# A minibinder for a Saccharibacteria nucleotidyl transferase domain

A glutamine on one of the target's helices sat in the middle of this site, with the starting binder's C-terminal tail draped around it. The target was a polymerase nucleotidyl transferase domain-containing protein from unclassified Candidatus Saccharibacteria, and the binder had 63 residues. All structures and binding outcomes here were computed, not measured.

Target sequence: MEHGYYHVHEWTPALKQTGDELVAKIQGVAPELEVLFMGAAALGLPGKNDIDLDILCSTDDIKHYTSILESVLGTPHSLSDEMAVWSYVQDGVEIDCILSDPARPDSHVPKQKKVFEKLKTNPELREQYRKLKYECDGLPYEQYEAQKKAFLQEVEAL

Starting binder: QFDFEAIGKLGLDAEERAEYERLMREYRRIKALGPGAESDRELREIEAQLLAFKFRVDIYLVI

Predicted structure:
């Protein structure tokens, strides 16, 4: 519940498997696309029990791949010339997929990848993040978000 | 059904806050026009801009 309190969920192999299987389905219909499985589930960390994917293509190809991806993800919940977003629930797991061009100046992807890679390659940082998430369990969601942002900004600066 | 007002709660710095307020002024202006072919197109465009802004400033949402 994004507007209430943060409730941390234990990481499970099944959550990771759900994300891995979705990546495989996407690449099954669009094998040339880079798909980034990001976030706590991909890092083996506790969190909101959700799956977040970035699917990368050029701006010119957004409409083409949106049409192809409908067979796997359904109708996008938001579509523009520059981005498509899918947001749905599968077996109790929230799934968010963003199709976008990482080369655009306004892309979230380059900075997100940088922070993710630092967490992926640094067990001490992951342990600090795990501890933060458990310590925030039960806090108002805005307080968790503030602590999360502060921590990840420090990671980004390393 | 995205909650664009919630973006304002993300602890934006001054430059981000100014851009957010500009986008929300435009969003509210377009919403006030009501349904129509041009206003529906403008609404889709500003909503996409707000989503892109959200992901840019809340890059940590998914991490």
């Amino acid at each position: 519940m994004e507007h209430g309190y943060y409730h941390v969920h234990e990481w499970t192999p099944a959550l990771k498997q759900t994300g891995d299987e979705l990546v495989a389905k996407i690449q099954g219909v669009a094998p040339e696309l880079e798909v980034l499985f990001m976030g706590a589930a991909a890092l083996g960390l506790p969190g909101k029990n959700d799956i977040d994917l970035d699917i990368l293509c050029s701006t010119d190809d957004i409409k083409h791949y949106t049409s192809i991806l409908e067979s796997v993800l359904g109708t996008p919940h938001s579509l523009s010339d520059e981005m498509a977003v899918w947001s749905y629930v599968q077996d109790g797991v929230e799934i968010d997929c963003i199709l976008s061009d990482p080369a655009r100046p306004d892309s979230h992807v380059p900075k997100q990848k940088k922070v993710f890679e630092k967490l992926k390659t640094n067990p001490e940082l992951r342990e600090q993040y795990r501890k933060l998430k458990y310590e925030c369990d039960g806090l108002p969601y805005e307080q968790y978000e503030a602590q999360k942002k502060a921590f990840l900004q420090e990671v980004e600066a390393l | 059904q995205f909650d664009f007002e919630a973006i304002g709660k993300l602890g934006l710095d001054a430059e981000e806050r100014a851009e957010y307020e500009r986008l929300m002024r435009e969003y509210r202006r377009i919403k006030a026009l009501g349904p129509g072919a041009e206003s529906d197109r403008e609404l889709r465009e500003i909503e996409a801009q707000l989503l892109a802004f959200k992901f840019r400033v809340d890059i940590y949402l998914v991490i």

The binder's tail, residues 58–63, ran past that glutamine, Q112, and the target's K148, K149 and L152. The binder's third helix lay near the target strands carrying H77–S80, M83 and V85. Each variant was made from the baseline, the best design up to that point, and compared with it.

## The tail and the third helix

Bearing I59→P, the binder was predicted to bind the target more strongly. Proline kept isoleucine's contacts with the target's H108 and K111 and its backbone hydrogen bond to Q112, while binder F55 lost touch with target V85. The contacts did not explain the gain, though proline may have stiffened the tail in its bound shape. This became the baseline.

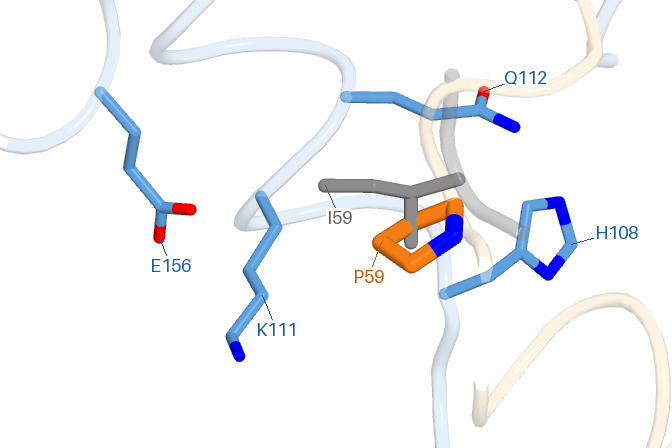
I59→P beside target H108, K111 and Q112, with the old side chain in gray, the new one in orange and target residues in blue. In every panel, a dashed line is a polar contact in that particular model; only those that persist from model to model count as bonds in the text.

The forecast for F55→Y/V57→L/L61→K was a large loss in affinity. Y55 kept phenylalanine's contacts with target M83, I98 and H108, and L57 gained a backbone hydrogen bond to K149. K61 still bonded to target K148 through its backbone but brought a positive charge close to target K48. That repulsion, or the new hydroxyl on a largely nonpolar patch, may have been the cost.

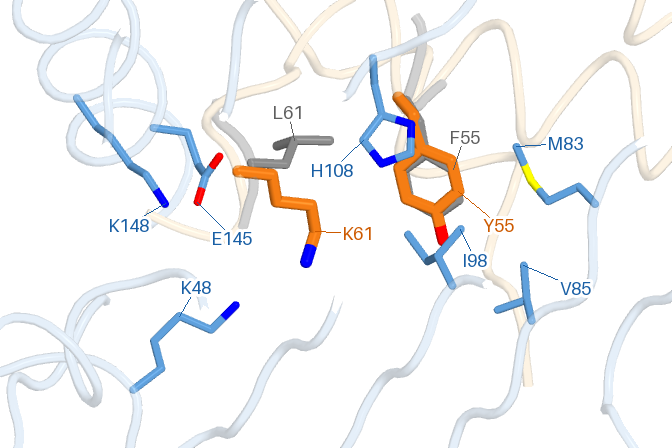
F55→Y and L61→K with target K48, M83, I98, H108 and K148.

The next variant carried G11→D/A48→E/D58→F, and predicted binding declined steeply. D11, like glycine, only grazed target K149. E48 gained a hydrogen bond to target S80, and F58 replaced a like-charge approach to target E145 with packing against K148 and K149. However, binder F55 lost target M83 and binder R56 lost D106, so the larger side chains may have unseated the helix.

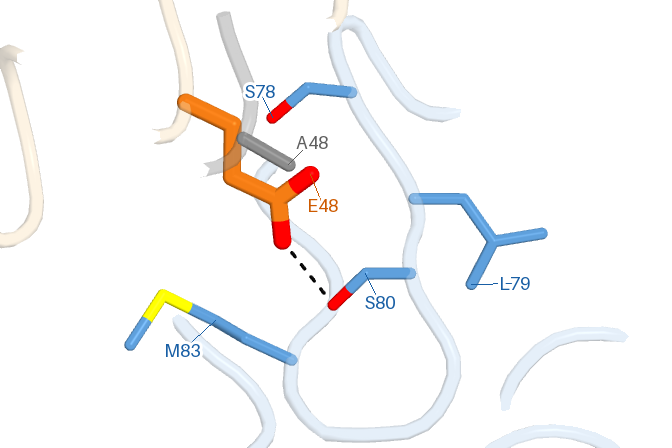
A48→E beside target S78, L79 and S80.

The F2→G/L51→Q/F55→M/P59→L form was predicted to grip the target far less tightly. It could not be placed reliably, leaving no new contacts to read. The edits removed the rings that had met target H77 (F2), M83, I98 and H108 (F55), and H108 and K111 (P59), and made position 51 polar near target V85. Their combined loss plausibly left too little to anchor the binder.

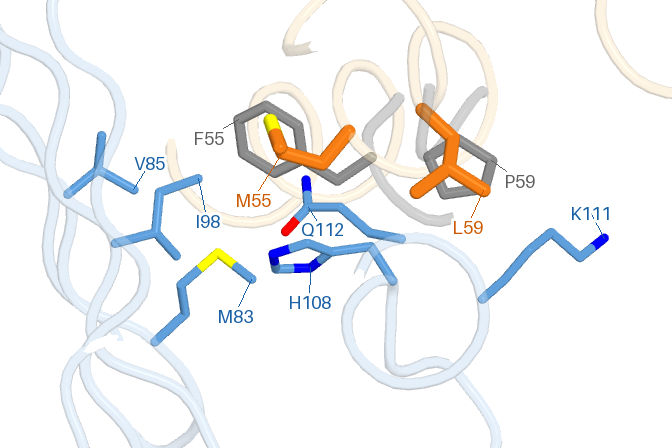
F55→M and P59→L with target M83, I98, H108, K111 and Q112.

When E47→R/D58→N/V62→T was examined, predicted binding was greatly enhanced. E47 had made no steady contact, whereas arginine lay along target H77 and S78 and hydrogen-bonded to the H77 backbone. N58 removed the negative charge near target E145 and rested against K149. T62, shaped like valine but bearing a hydroxyl, stayed against target D52 and gained a hydrogen bond to Q112. Binder F2, F4 and R44 also picked up contacts. Any of these could have helped, and all three edits entered the baseline.

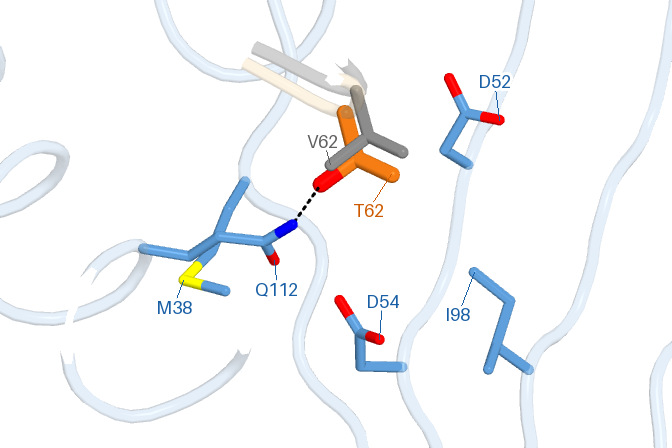
V62→T between target D52 and Q112.

With R56→K/N58→R/L61→V, the complex was expected to form far less readily. R58 made a salt bridge with target E145, but K56 lost arginine's contact with D106, and V61 lost the backbone hydrogen bond to K148. Binder V57 also gave up its bond to target K149. The new charge pair apparently could not make up for the lost backbone bonds.

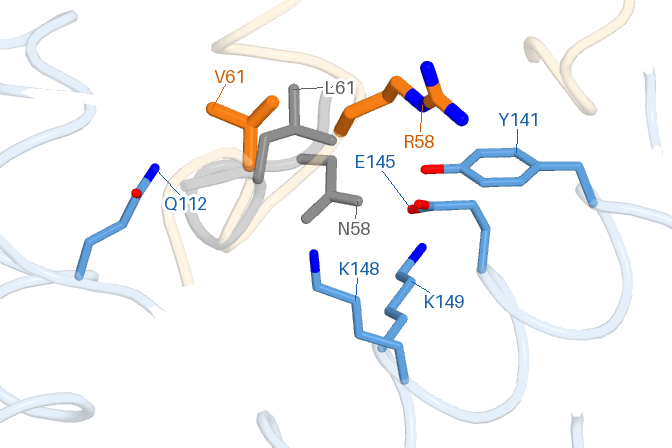
N58→R and L61→V near target E145, K148 and K149.

## The C-terminal pocket and the strand edge

Bearing E45→K/R47→E/I63→M, the binder was predicted to bind much less strongly. Position 45 lost target S80, position 47 lost H77 and S78, and binder F2, F4 and R44 shed contacts too. In the pocket around the C-terminus, M63 exchanged target Q112 and V115 for G39 and F116 and formed a backbone bond to A40. The retreat from the strand seemed the likelier cause.

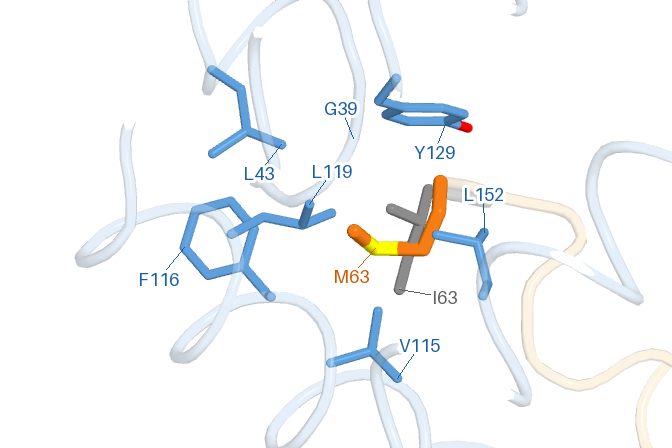
I63→M among target G39, V115, F116, Y129 and L152.

I63→L probably made no real difference to predicted affinity. Leucine kept target Q112, V115 and L152 and the backbone bond to Y129. It added M38 and F116 and traded a backbone bond to K148 for one to A40. The pocket appeared to accept either aliphatic shape, and the baseline kept isoleucine.

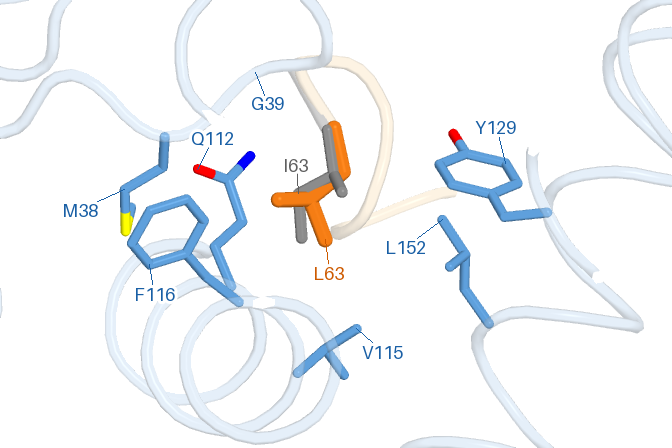
I63→L among target M38, Q112, V115, F116, Y129 and L152.

For A48→V/F55→L/Y60→K, the computed outcome was a sharp decline in binding, and no dependable pose emerged. In the baseline, A48 had fitted against target S78–S80 and F55 against M83, I98 and H108. Y60 had covered target V115, K149, L152 and Q153 and hydrogen-bonded to E156. Replacing that ring with a positive charge beside K149 was a plausible cause, though not an isolated one.

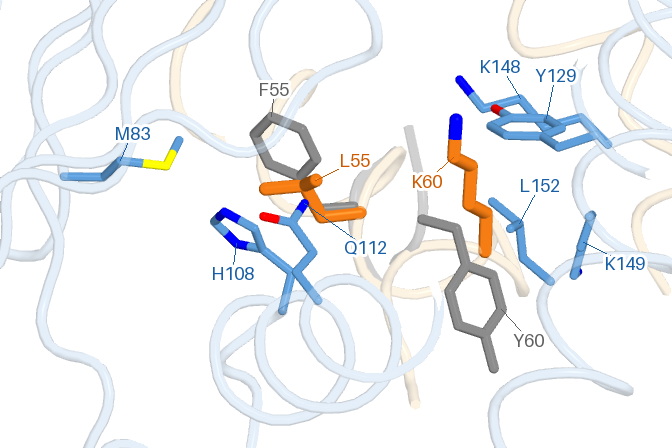
Y60→K and F55→L, with the variant laid onto the earlier design's pose, near target M83, H108, K149 and L152.

The I63→Q form was predicted to hold the target less tightly. Glutamine kept target L152 and the backbone bond to Y129 but lost Q112, V115 and the bond to K148. Binder F4, R44 and R47 also lost packing along the strand. A polar amide probably suited this largely nonpolar pocket less well than isoleucine or leucine.

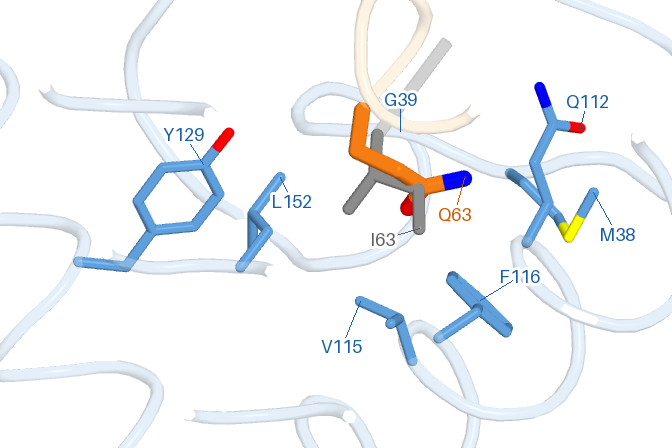
I63→Q with target Q112, V115, Y129 and L152.

## The N-terminus and the H77 strand

Q1→G left predicted binding essentially unaffected. Both residues only brushed target S87 and E94, so the glutamine side chain seemed to contribute little. The edit was not kept.

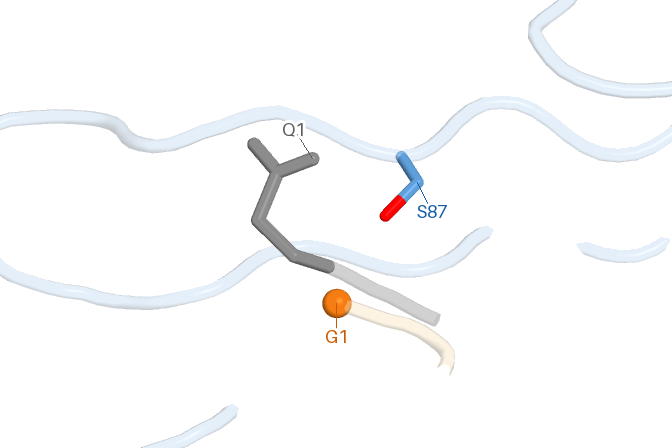
Q1→G near target S87.

After R47→Y, the complex was expected to form much less readily. Tyrosine still lay against target H77 and S78, but the hydrogen bond to the H77 backbone disappeared, as did binder R44's backbone bond to target L79. Binder F4 and A48 lost contacts as well. This single edit suggested that packing was not enough here, and that arginine's long, flexible hydrogen-bond donor helped hold the helix on the strand.

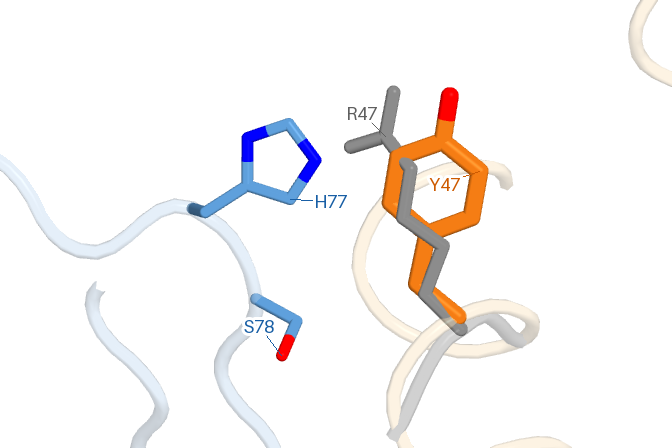
R47→Y against target H77 and S78.

Bearing E45→D/R56→H/T62→Q, the binder was predicted to bind far more weakly. The shorter D45 and H56 no longer reached target S80 and D106, respectively. Q62 gave up the hydrogen bond to target Q112, instead touching I98 and bonding to the backbones of G39 and L53. Binder F2, F4 and R44 lost contacts, and a new salt bridge from binder R17 to target E142 evidently did not compensate.

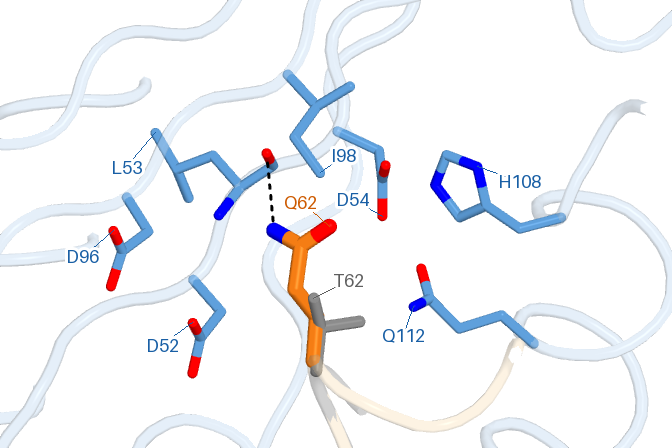
T62→Q among target D52, L53, I98 and Q112.

The prediction for Q1→H was no real change in affinity. Histidine, like glutamine and glycine, scarcely met target S87 and E94, consistent with a side chain outside the interface. The baseline stayed as it was.

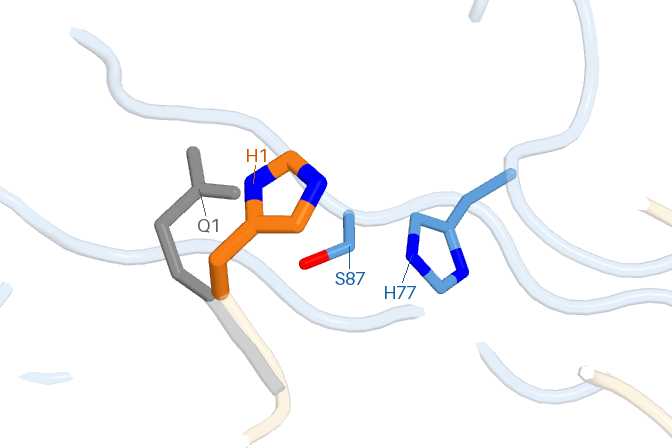
Q1→H near target H77 and S87.

## The tail's backbone and the helix face

With E45→N/L51→I/L61→A/I63→Q, the computed outcome for binding was an improvement. N45 exchanged contact with target S80 for a hydrogen bond to the L79 backbone, and I51 stayed on V85. A61 preserved the backbone bond to target K148, suggesting that leucine's bulk was unnecessary. Q63 kept target Q112, L152 and Y129 but lost V115 and K148. Since I63→Q alone had been unfavorable, the other edits probably offset it or altered its setting. All four entered the baseline.

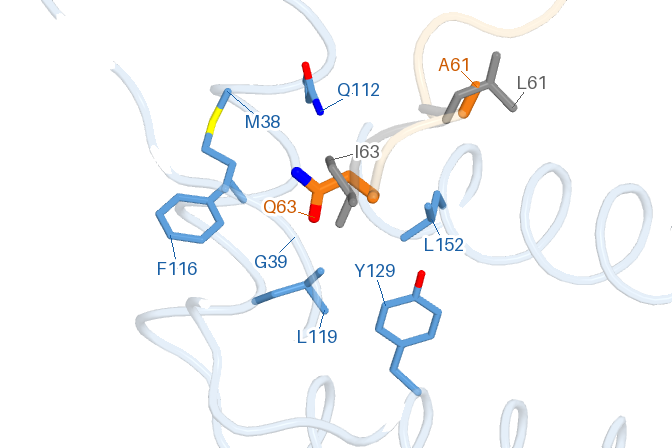
I63→Q and L61→A near target Q112, Y129 and L152.

The K9→H/Y60→E/A61→P form was predicted to grip far less tightly. H9 lost target E142. E60 touched only target K149, abandoning tyrosine's contacts with V115, L152, Q153 and E156. P61 lost the backbone bond to target K148, and binder N58, P59 and Q63 each lost a contact. Without the aromatic ring, and with proline constraining its backbone, the tail probably no longer fitted.

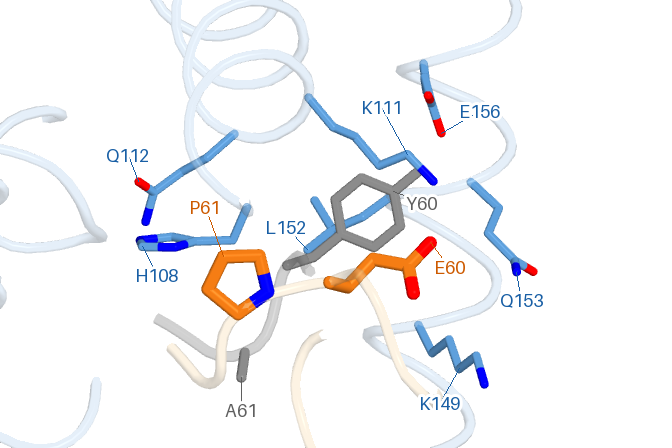
Y60→E and A61→P near target Q112, K149, L152, Q153 and E156.

K9→A/A61→Q/Q63→S diminished predicted binding. A9 still touched target E142, and Q61 retained the backbone bond to K148. The small S63, however, lost target Q112, L152 and the bond to Y129, and only skimmed Y144 and K148. Vacating the pocket was the likeliest explanation.

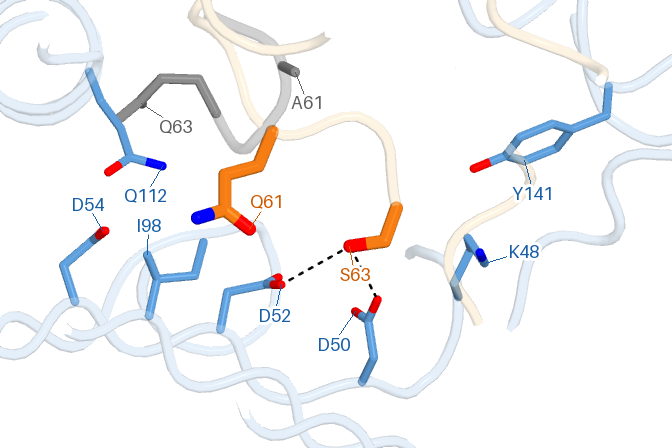
Q63→S and A61→Q, with the old binder laid onto the new pose, near target K48, D52, Q112 and Y141.

With F55→L/R56→Q/N58→H, the complex was expected to form about as readily. L55 kept target H108 but lost M83 and I98, while Q56 stayed on D106. H58 kept target K149 and added a hydrogen bond to E145. Gains and losses may have cancelled, and the edits were not carried forward.

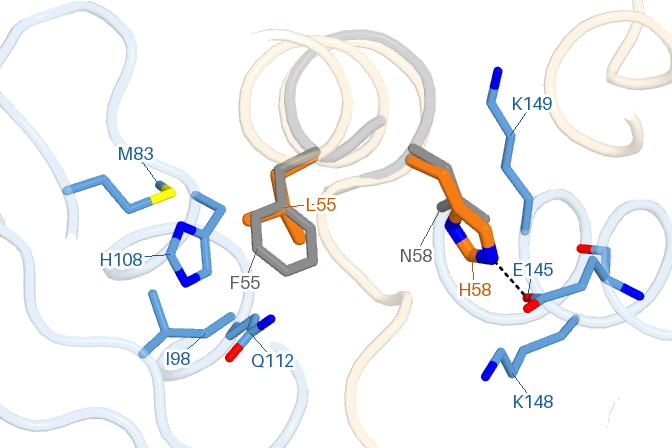
F55→L and N58→H with target M83, I98, H108, E145 and K149.

Bearing Q1→G/E42→Q/K54→L, the binder was predicted to bind more strongly. G1 now made backbone hydrogen bonds to target E94 and D96, where glutamine had made only fleeting contact. Positions 42 and 54 had no steady target contact before or after. Binder F4 and R47 regained target H77 and S78, respectively, and P59 regained its bond to Q112. Q1→G alone had been neutral on an earlier baseline, so it could not be credited by itself, and the two helix edits may have acted indirectly. All three were kept.

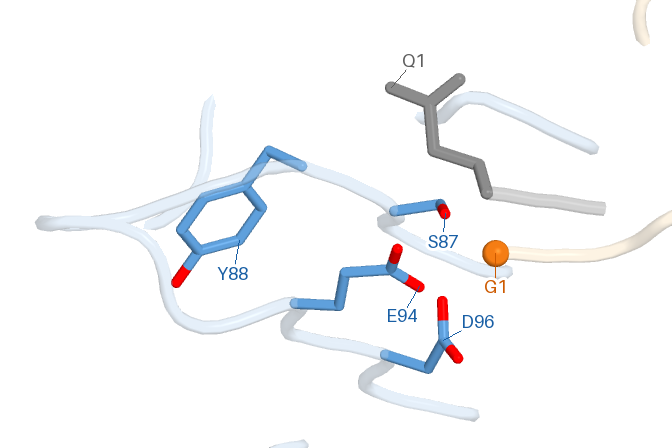
Q1→G beside target S87, Y88, E94 and D96.

## What the target wants

That variant was the best design overall, with a confidently modelled interface and far stronger predicted binding than the start. It carried Q1→G/E42→Q/E45→N/E47→R/L51→I/K54→L/D58→N/I59→P/L61→A/V62→T/I63→Q.

Final binder: GFDFEAIGKLGLDAEERAEYERLMREYRRIKALGPGAESDRQLRNIRAQLIAFLFRVNPYATQ

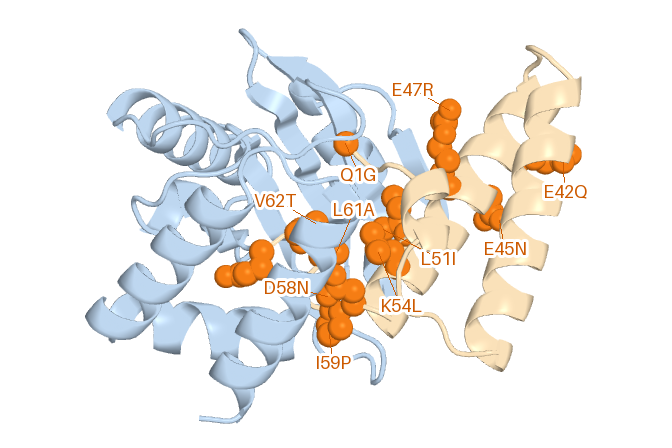
The whole final complex, with the target in pale blue, the binder in pale orange and side chains that differ from the start as orange spheres.

Along the target's H77–S80 strand, the predictions favored arginine at binder position 47, where it bonded to the backbone and tyrosine could not substitute. The best design added asparagine at 45, a small alanine at 48, and nonpolar I51 and F55 against target M83, V85, I98 and H108. Leucine at 55 was tolerated in one combination.

In the tail, the predictions favored proline at 59 and retaining tyrosine at 60 against target V115, L152 and E156. Neutral N58 and a T62 bonded to target Q112 arrived with R47 in the largest predicted gain. Position 61 appeared to work through its backbone bond to target K148, for which alanine sufficed. Position 63 seemed to need enough length to reach target L152 while bonding to Y129. Isoleucine and leucine served equally there, and glutamine was favorable only alongside other edits.

The predictions argued against charged residues at 60, larger residues at 48, lysine, valine or proline at 61, and serine at 63, although these were seen only in combinations. New salt bridges did not rescue variants that lost their hold on the strand or the tail's backbone bonds.